Interviewer: What chemical problem does this site on PRTRC system protein C, from Marinobacterium, pose?

Designer: It mixes exposed backbone, prolines and leucines with acidic and basic side chains, so an antibody must meet greasy and polar surfaces together. Every structure and binding effect here is computed, not measured.

Interviewer: The target sequence is: MNRIFAIGTLTEIPDPAPLGSLQDAYELLAQRFPQIRHSAVFESDAVAVDESTVRYTIPLPVMKTNG

The starting antibody Fv is: VH: QVQLVQSGAEVKKPGSSVKVSCKASGGTFGDHYFSWVRQAPGQGLEWMGWIFPMFSTTNYAQKFQGRVIITADESSNTAYMELNSLKSEDTAVYYCAKHLSELELDGRLTYLFVLHIWGQGTMVTVSS VL: DIVLTQTPLSLPVSLGDQASISCRSSQSLSGFPGSRHLHWYLQKPGQSPKLLIYKNSNRASGVPDRFSGSGSGTDFTLKISRVEAEDLGVYFCSQGNIFRPITFGAGTKLELK

This is the structural model for those sequences.
């Protein structure tokens, strides 16, 4: 199952750790988007975009979007 | 305006490798997709792979898997394509291209897998 | 991989003619959440390809309105209402998204009779 990520205004960021766990990918994303360290991502957050690909949307902190 | 400037033409022997560079200017680099596409003389276009420089995440066309390495250096805004074990059928013009990113009314940036800005091309000739 | 079949492969025209180029995909593009779009490029002799139409029907910046794209599903068409000399070259259709390889049609050469 392929993973893609949406963070803030960026809608289709590729998986930084395709051979790793969801947590591995999250940690690499957090190195570039430190603001997501106050969020969490769960396998149950997956939304199918096709039969082999899911999207995880990682929310940013309340009332703030970087723009 | 965004521009992509590629390294110069190369003449190579079979069995060797080539590494073509593509320097981006006039925009951000790490948060965009870049593709490499080749065109043999008198032939159509053949997609080789893309890179997302921020994470160095790549996706390669199956035909080139195992022979192509696409990399990027954010400090120099430069993408690279290396093709190994060259054969005469690898003689082609190699293009880099930046994908289109669309800014929506709500501020979201949507990535499209369409090649908006193209480099000038790099002729690679493989001959014995 | 999605195969794109262009017809015709060669299209001889006179200046001022209407021209129509077809692209048919091996699978419906409208069945993909997140990507349902076909794109068109023009490659003039000796030049890099240039984006002409994206997302089926949107003209890229600087593309004259004599170019129009249409279609959905598996069948797509590029039309040129009045061919000018600067329009001569090879037209490629293309598709792709993050999880499927980018593929191109074989090209249609628009050339003078």

Numbering runs sequentially along each chain. Antibody residues are marked heavy or light; unmarked ones are the target's. If heavy R108->K, in CDR-H3, is the only difference, does predicted binding stay the same?

Designer: Yes, roughly. Both long, positive side chains rest against T11, so arginine seems to add nothing special. The start remains the working design.

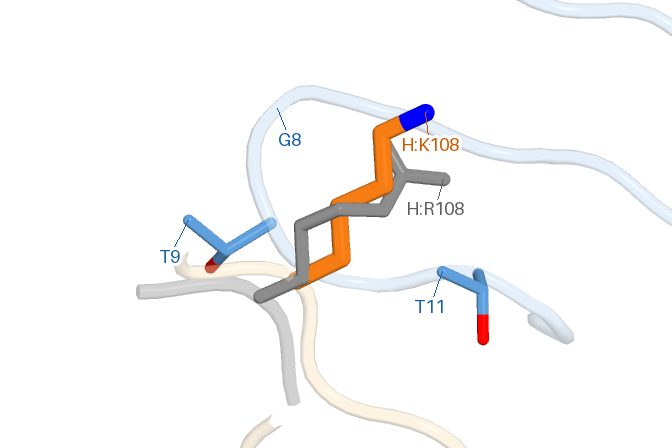
Heavy R108->K near target T9 and T11, with the old side chain gray, the new one orange and target residues blue. These views use one predicted model apiece and draw its polar contacts as dashes; only those that persist from model to model count as bonds in the text.

Interviewer: Summarise the consequence of heavy Y33->K/F55->Y/L109->F.

Designer: Greatly reduced predicted binding, so all are dropped. Originally, heavy Y33 hydrogen-bonds to the E12 backbone and touches P14, heavy F55 lies against P16, L29 and R32, and heavy L109 pairs backbones with T9 and T11. The variant has no reliable placement, so blame cannot be assigned.

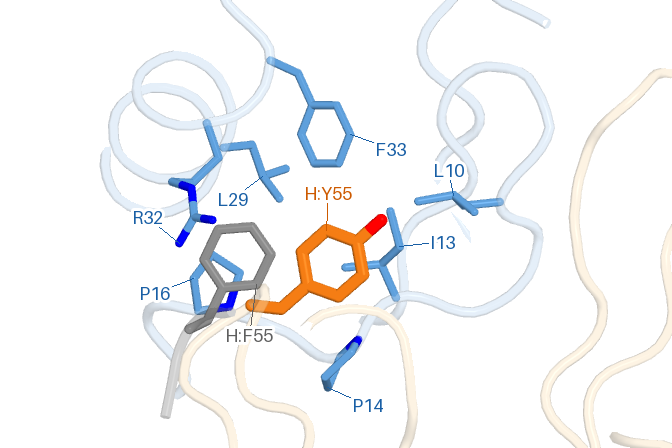
Heavy F55->Y near target P16, L29 and R32, with the variant laid onto the earlier pose.

Interviewer: True or false: heavy F55->W with light F99->Y/R100->L binds less tightly than the working design.

Designer: True, far less in the prediction, and it is discarded. In CDR-L3, light F99 originally meets T53 and light R100 grazes E51. Tryptophan might crowd the space beside P16 and L29, but the new arrangement is too uncertain to tell.

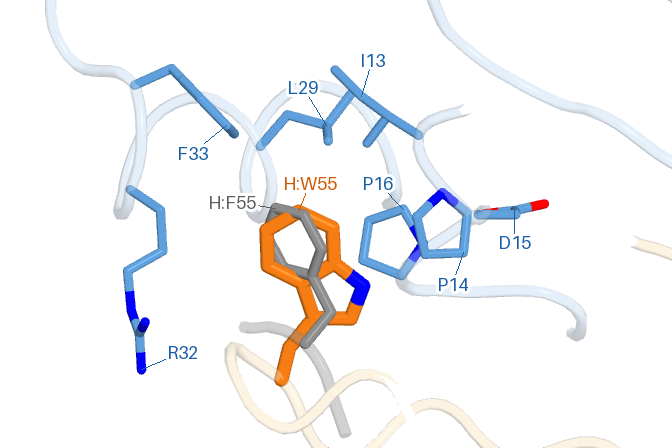
Heavy F55->W near target P16, L29, R32 and F33.

Interviewer: Is heavy Y111->F with light F99->R likely to hurt the interaction?

Designer: Yes, it is predicted to, so neither stays. Heavy F111 keeps the tyrosine's E12 contact and adds L10, while light R99 retains T53 and hydrogen-bonds to N2. These apparent gains do not explain the decline.

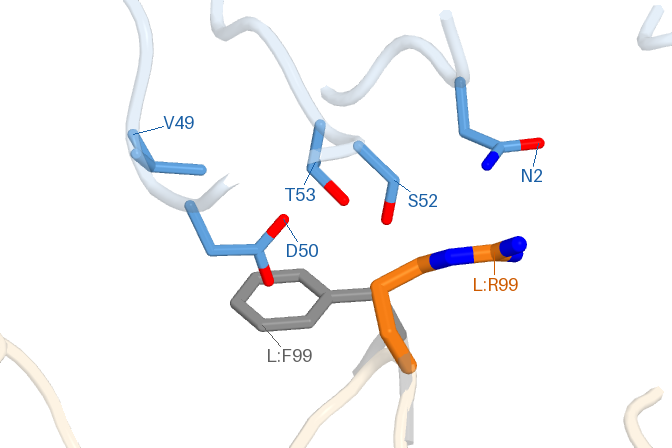
Light F99->R near target N2 and T53.

Interviewer: Is binding worse or better with heavy T57->F/R108->D?

Designer: Much worse, as modelled, and both are rejected. Heavy T57, in CDR-H2, touches P14 and hydrogen-bonds to the D15 backbone. Phenylalanine removes that hydroxyl and adds bulk, while aspartate reverses the charge beside T11. Either could matter; no dependable pose emerges.

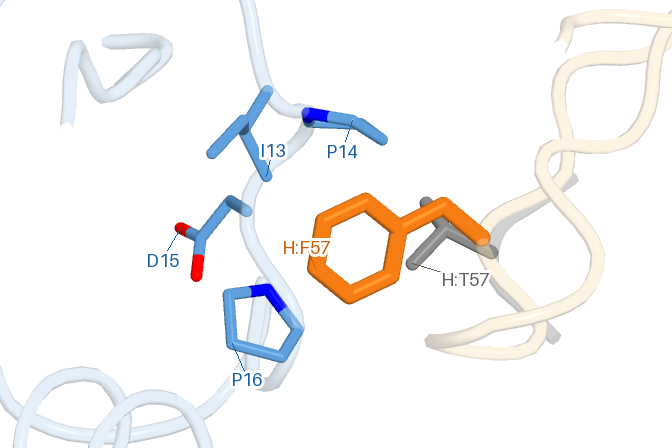
Heavy T57->F near target P14 and D15, with the variant laid onto the earlier pose.

Interviewer: With only heavy Y33->I/L109->F changed, does binding hold steady?

Designer: No, it is predicted to fall steeply, leaving the start in place. Isoleucine cannot make the tyrosine's hydrogen bond to E12, and a ring beside L10 might disturb the backbone pairing. Both are guesses, since the complex is poorly defined.

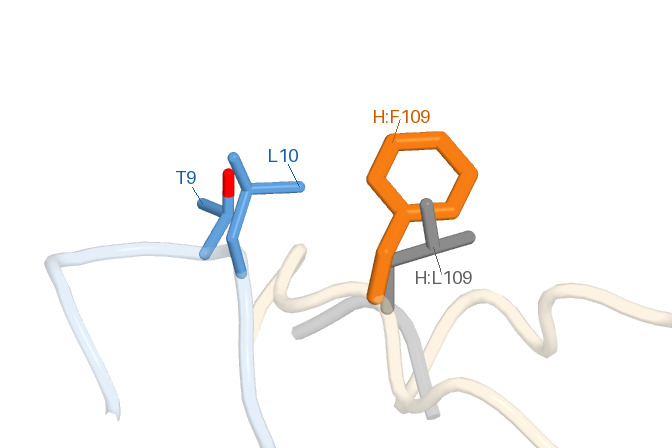
Heavy L109->F near target T9 and L10.

Interviewer: Sum up the effect of heavy Y33->N/R108->L with light F99->I.

Designer: Weaker predicted binding, so none is kept. Heavy N33 loses hold of E12 and P14, heavy L108 moves from T11 to L10 and F33, and light I99 trades T53 for I4 and V49. The antibody shifts, gaining hydrogen bonds from light S35 and light I98 to E12 but losing the D15 bond and the salt bridge between heavy E74 and R32. The new contacts apparently fail to compensate.

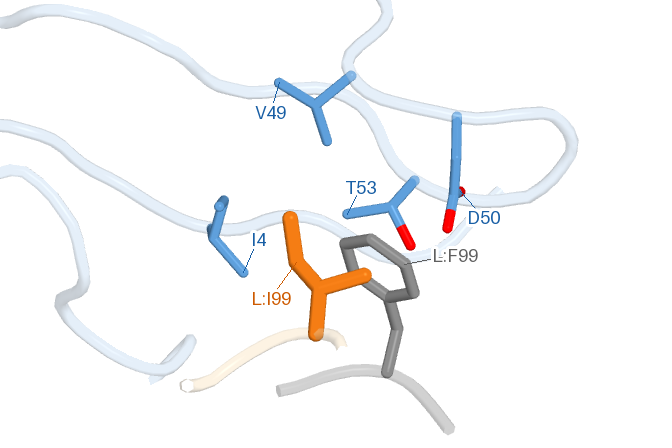
Light F99->I near target I4, V49 and T53.

Interviewer: True or false: heavy L109->I with light S35->R weakens binding.

Designer: False; it is predicted to bind more tightly and becomes the working design. Heavy I109 gives up L10 but preserves the backbone pairing with T9 and T11. In CDR-L1, where serine had no lasting contact, light R35 forms a salt bridge with E12 and touches V49, although positive R55 is close. Light R36 also gains a bridge to E51. Matching these acids plausibly helps, but neither substitution is isolated.

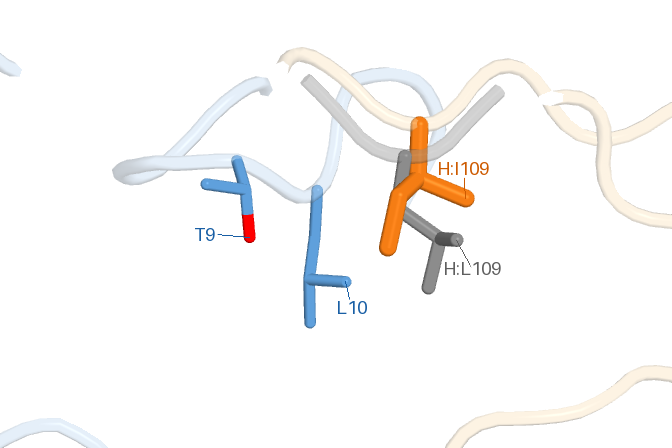
Heavy L109->I beside target T9 and L10.

Interviewer: Is heavy T57->F/G107->T with light R36->H likely to do harm?

Designer: Yes, severe harm in the prediction, so it is set aside. Heavy G107 only brushes T9, and mostly neutral histidine would poorly replace light R36 opposite E51. The ring at heavy 57 is again a suspect, but no trustworthy pose shows the cause.

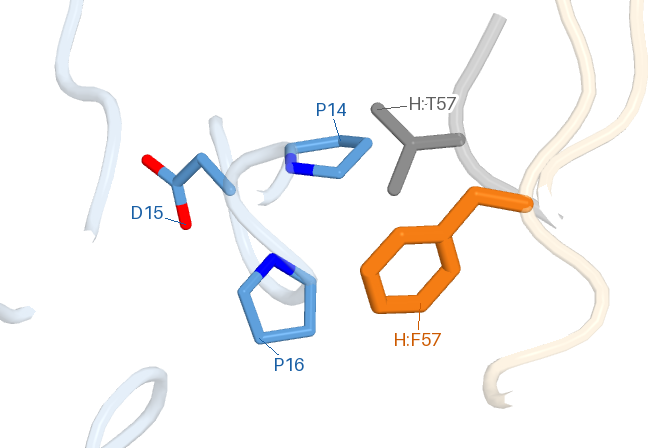
Heavy T57->F near target P14, D15 and P16.

Interviewer: Is binding worse or better with heavy Y111->L and light N97->H/F99->Q?

Designer: Better, as computed, and all three carry forward. Heavy L111 touches L10 and T11 as well as the tyrosine's partner, E12. Light H97 maintains the asparagine's hydrogen bond to D50. Light Q99 gives up I4 and T53 but hydrogen-bonds to N2, a natural match between amides. Elsewhere, light I98 gains P14 and heavy F55 loses F33. The credit belongs to the combination.

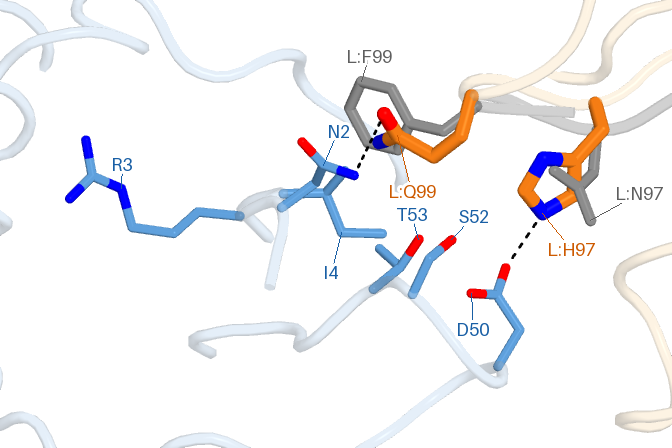
Light N97->H/F99->Q near target N2, I4, D50 and T53.

Interviewer: If heavy L111->N is the sole change, is binding the same?

Designer: No, predicted binding decreases, so leucine stays. Asparagine is similar in size but polar, and merely skims E12, abandoning L10 and T11. Light F32 picks up A48, but the loss of nonpolar contact along this loop probably matters more.

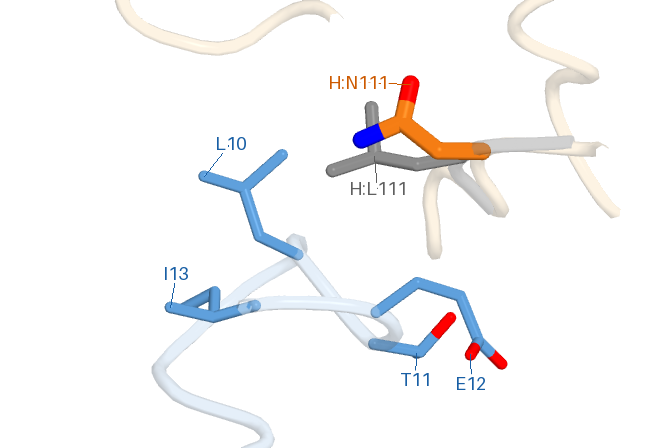
Heavy L111->N near target L10, T11 and E12.

Interviewer: Summarise what light F32->K does to binding.

Designer: It is essentially unaltered in the prediction, and phenylalanine is retained. The ring lies against V49 and D50, whereas lysine finds no stable partner. Light R36 loses its E51 bridge, and light Q99 loses its N2 hydrogen bond while gaining T53. The contacts leave unclear why this costs so little.

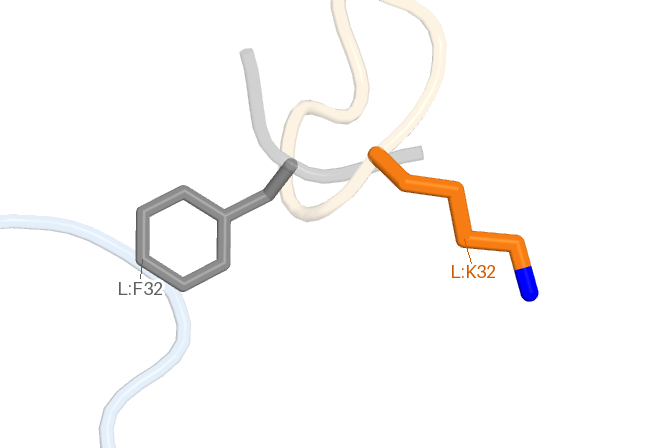
Light F32->K, with the old binder laid onto the new pose and no target residue close enough to draw.

Interviewer: True or false: the heavy T57->V variant binds less tightly.

Designer: False; predicted binding is tighter, and valine joins the working design. By now the threonine touches only P14, without its earlier D15 hydrogen bond. Swapping its hydroxyl for a methyl preserves the shape and adds P16, while heavy F55 regains F33. A compact nonpolar group seems to suit these proline rings.

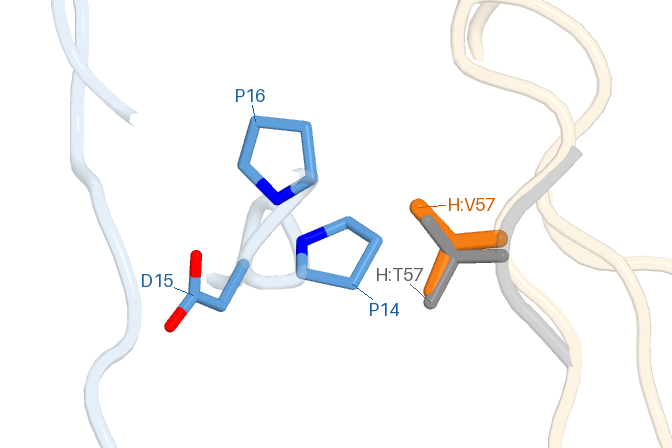
Heavy T57->V near target P14 and P16.

Interviewer: Is heavy V57->S/L111->R with light R36->K likely to hurt?

Designer: Yes, badly, by the prediction, and none is adopted. Heavy S57 keeps P14 but loses P16. Heavy R111 exchanges leucine's close fit for a hydrogen bond to the T11 backbone, and light K36 drops the E51 bridge. Heavy W50 also leaves P14, and heavy F55 leaves I13 and F33. The combined loss of nonpolar contact is a likely contributor.

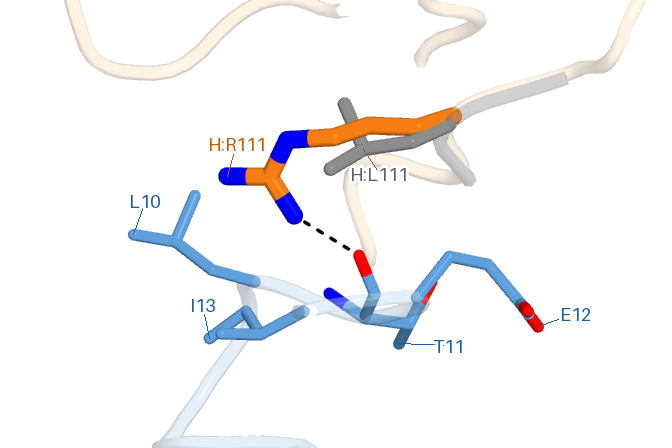
Heavy L111->R near target L10, T11 and E12.

Interviewer: Is binding worse or better with light R100->K?

Designer: Neither; it is computed to be about equal, and arginine remains. Arginine scarcely reaches E51 and lysine makes no persistent contact, suggesting a peripheral position. Heavy W50 slips off P14 and light F32 off E51, at little apparent cost.

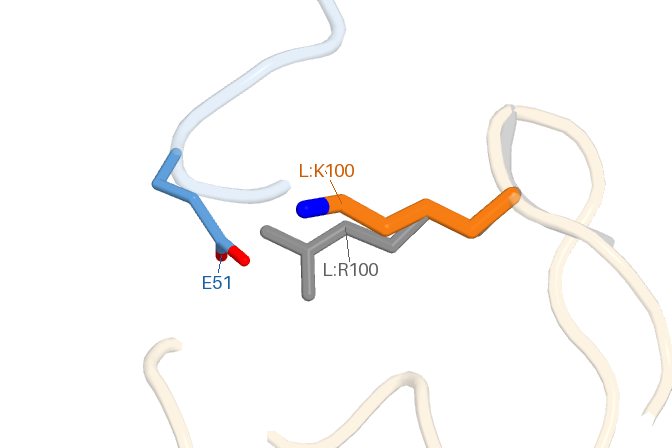
Light R100->K near target E51.

Interviewer: Does heavy F55->G, by itself, leave binding unchanged?

Designer: No, predicted binding drops sharply, so the ring stays. Phenylalanine nestles among I13, P16, L29, R32 and F33; glycine only grazes R32. Neighboring heavy M54 also loses its backbone hydrogen bond to R32. Light-chain gains at A48 and V49 do not make up for what looks like an emptied hydrophobic pocket.

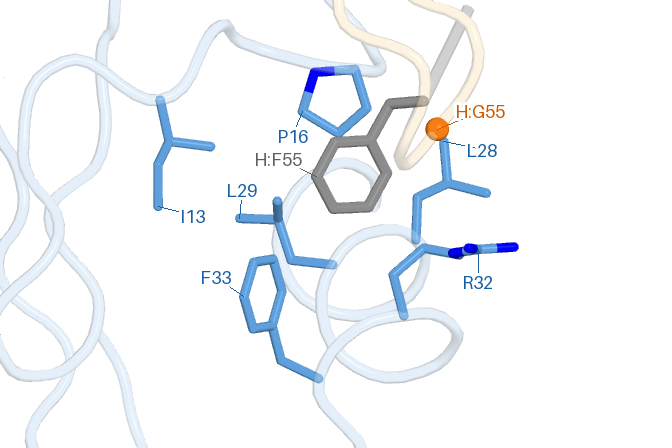
Heavy F55->G near target I13, P16, L29, R32 and F33.

Interviewer: Sum up the consequence of heavy Y33->K/V57->F.

Designer: Greatly weakened predicted binding, so the working design stands. Both original residues touch P14, with tyrosine also bonding to E12 and valine reaching P16. Introducing charge and bulk there may spoil the fit, though the variant cannot be placed with any certainty.

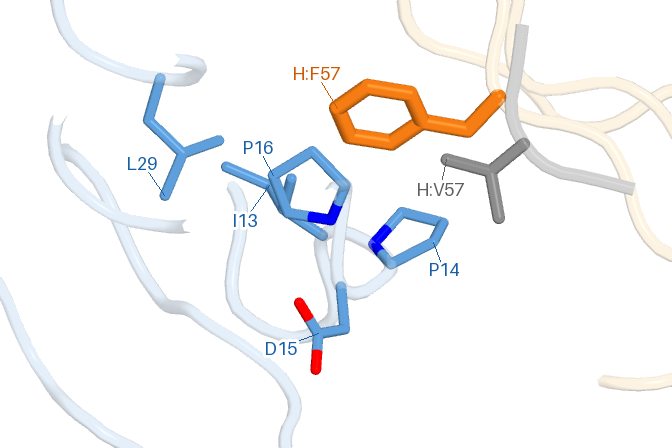
Heavy V57->F near target P14 and P16.

Interviewer: Which design comes out best overall?

Designer: The one carrying heavy T57->V/L109->I/Y111->L and light S35->R/N97->H/F99->Q. Its interface is confidently modelled, and its predicted binding is far better than the start's.

Its sequence is: VH: QVQLVQSGAEVKKPGSSVKVSCKASGGTFGDHYFSWVRQAPGQGLEWMGWIFPMFSVTNYAQKFQGRVIITADESSNTAYMELNSLKSEDTAVYYCAKHLSELELDGRITLLFVLHIWGQGTMVTVSS VL: DIVLTQTPLSLPVSLGDQASISCRSSQSLSGFPGRRHLHWYLQKPGQSPKLLIYKNSNRASGVPDRFSGSGSGTDFTLKISRVEAEDLGVYFCSQGHIQRPITFGAGTKLELK

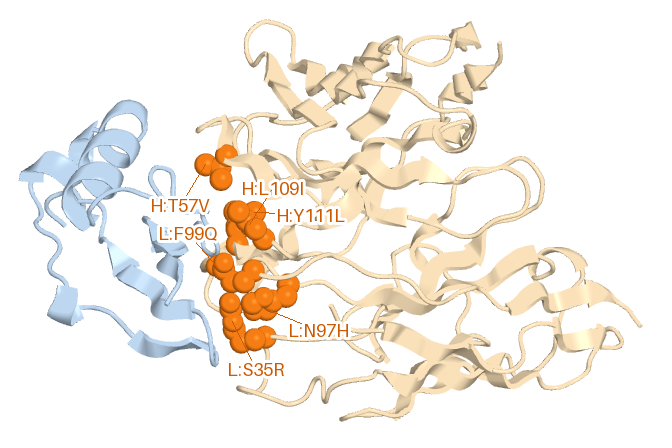
The whole final complex, with the target pale blue, the binder pale orange and side chains that differ from the start as orange spheres.

Interviewer: What does this target want from a binder?

Designer: The predictions favor nonpolar side chains sized to their surroundings: phenylalanine at heavy 55 against P16, L29 and F33, valine at heavy 57 against the prolines, and leucine at heavy 111 along L10 to E12. Single substitutions support each choice.

Around them, the favored design has heavy Y33 bonding to the E12 backbone, heavy I109 pairing backbones with T9 and T11, and heavy M54 and heavy E74 holding R32. Light R35 and light R36 supply positive charge to E12, D50 and E51, while light H97 and light Q99 hydrogen-bond to D50 and N2. These individual contributions are less certain. Lysine is tolerated at heavy 108, light 32 and light 100, without predicted gain.

The predictions argue against stripping the ring from heavy 55 or making heavy 111 polar. They also caution against replacing heavy Y33 or putting phenylalanine at heavy 57 or heavy 109, though those changes appear only in combinations.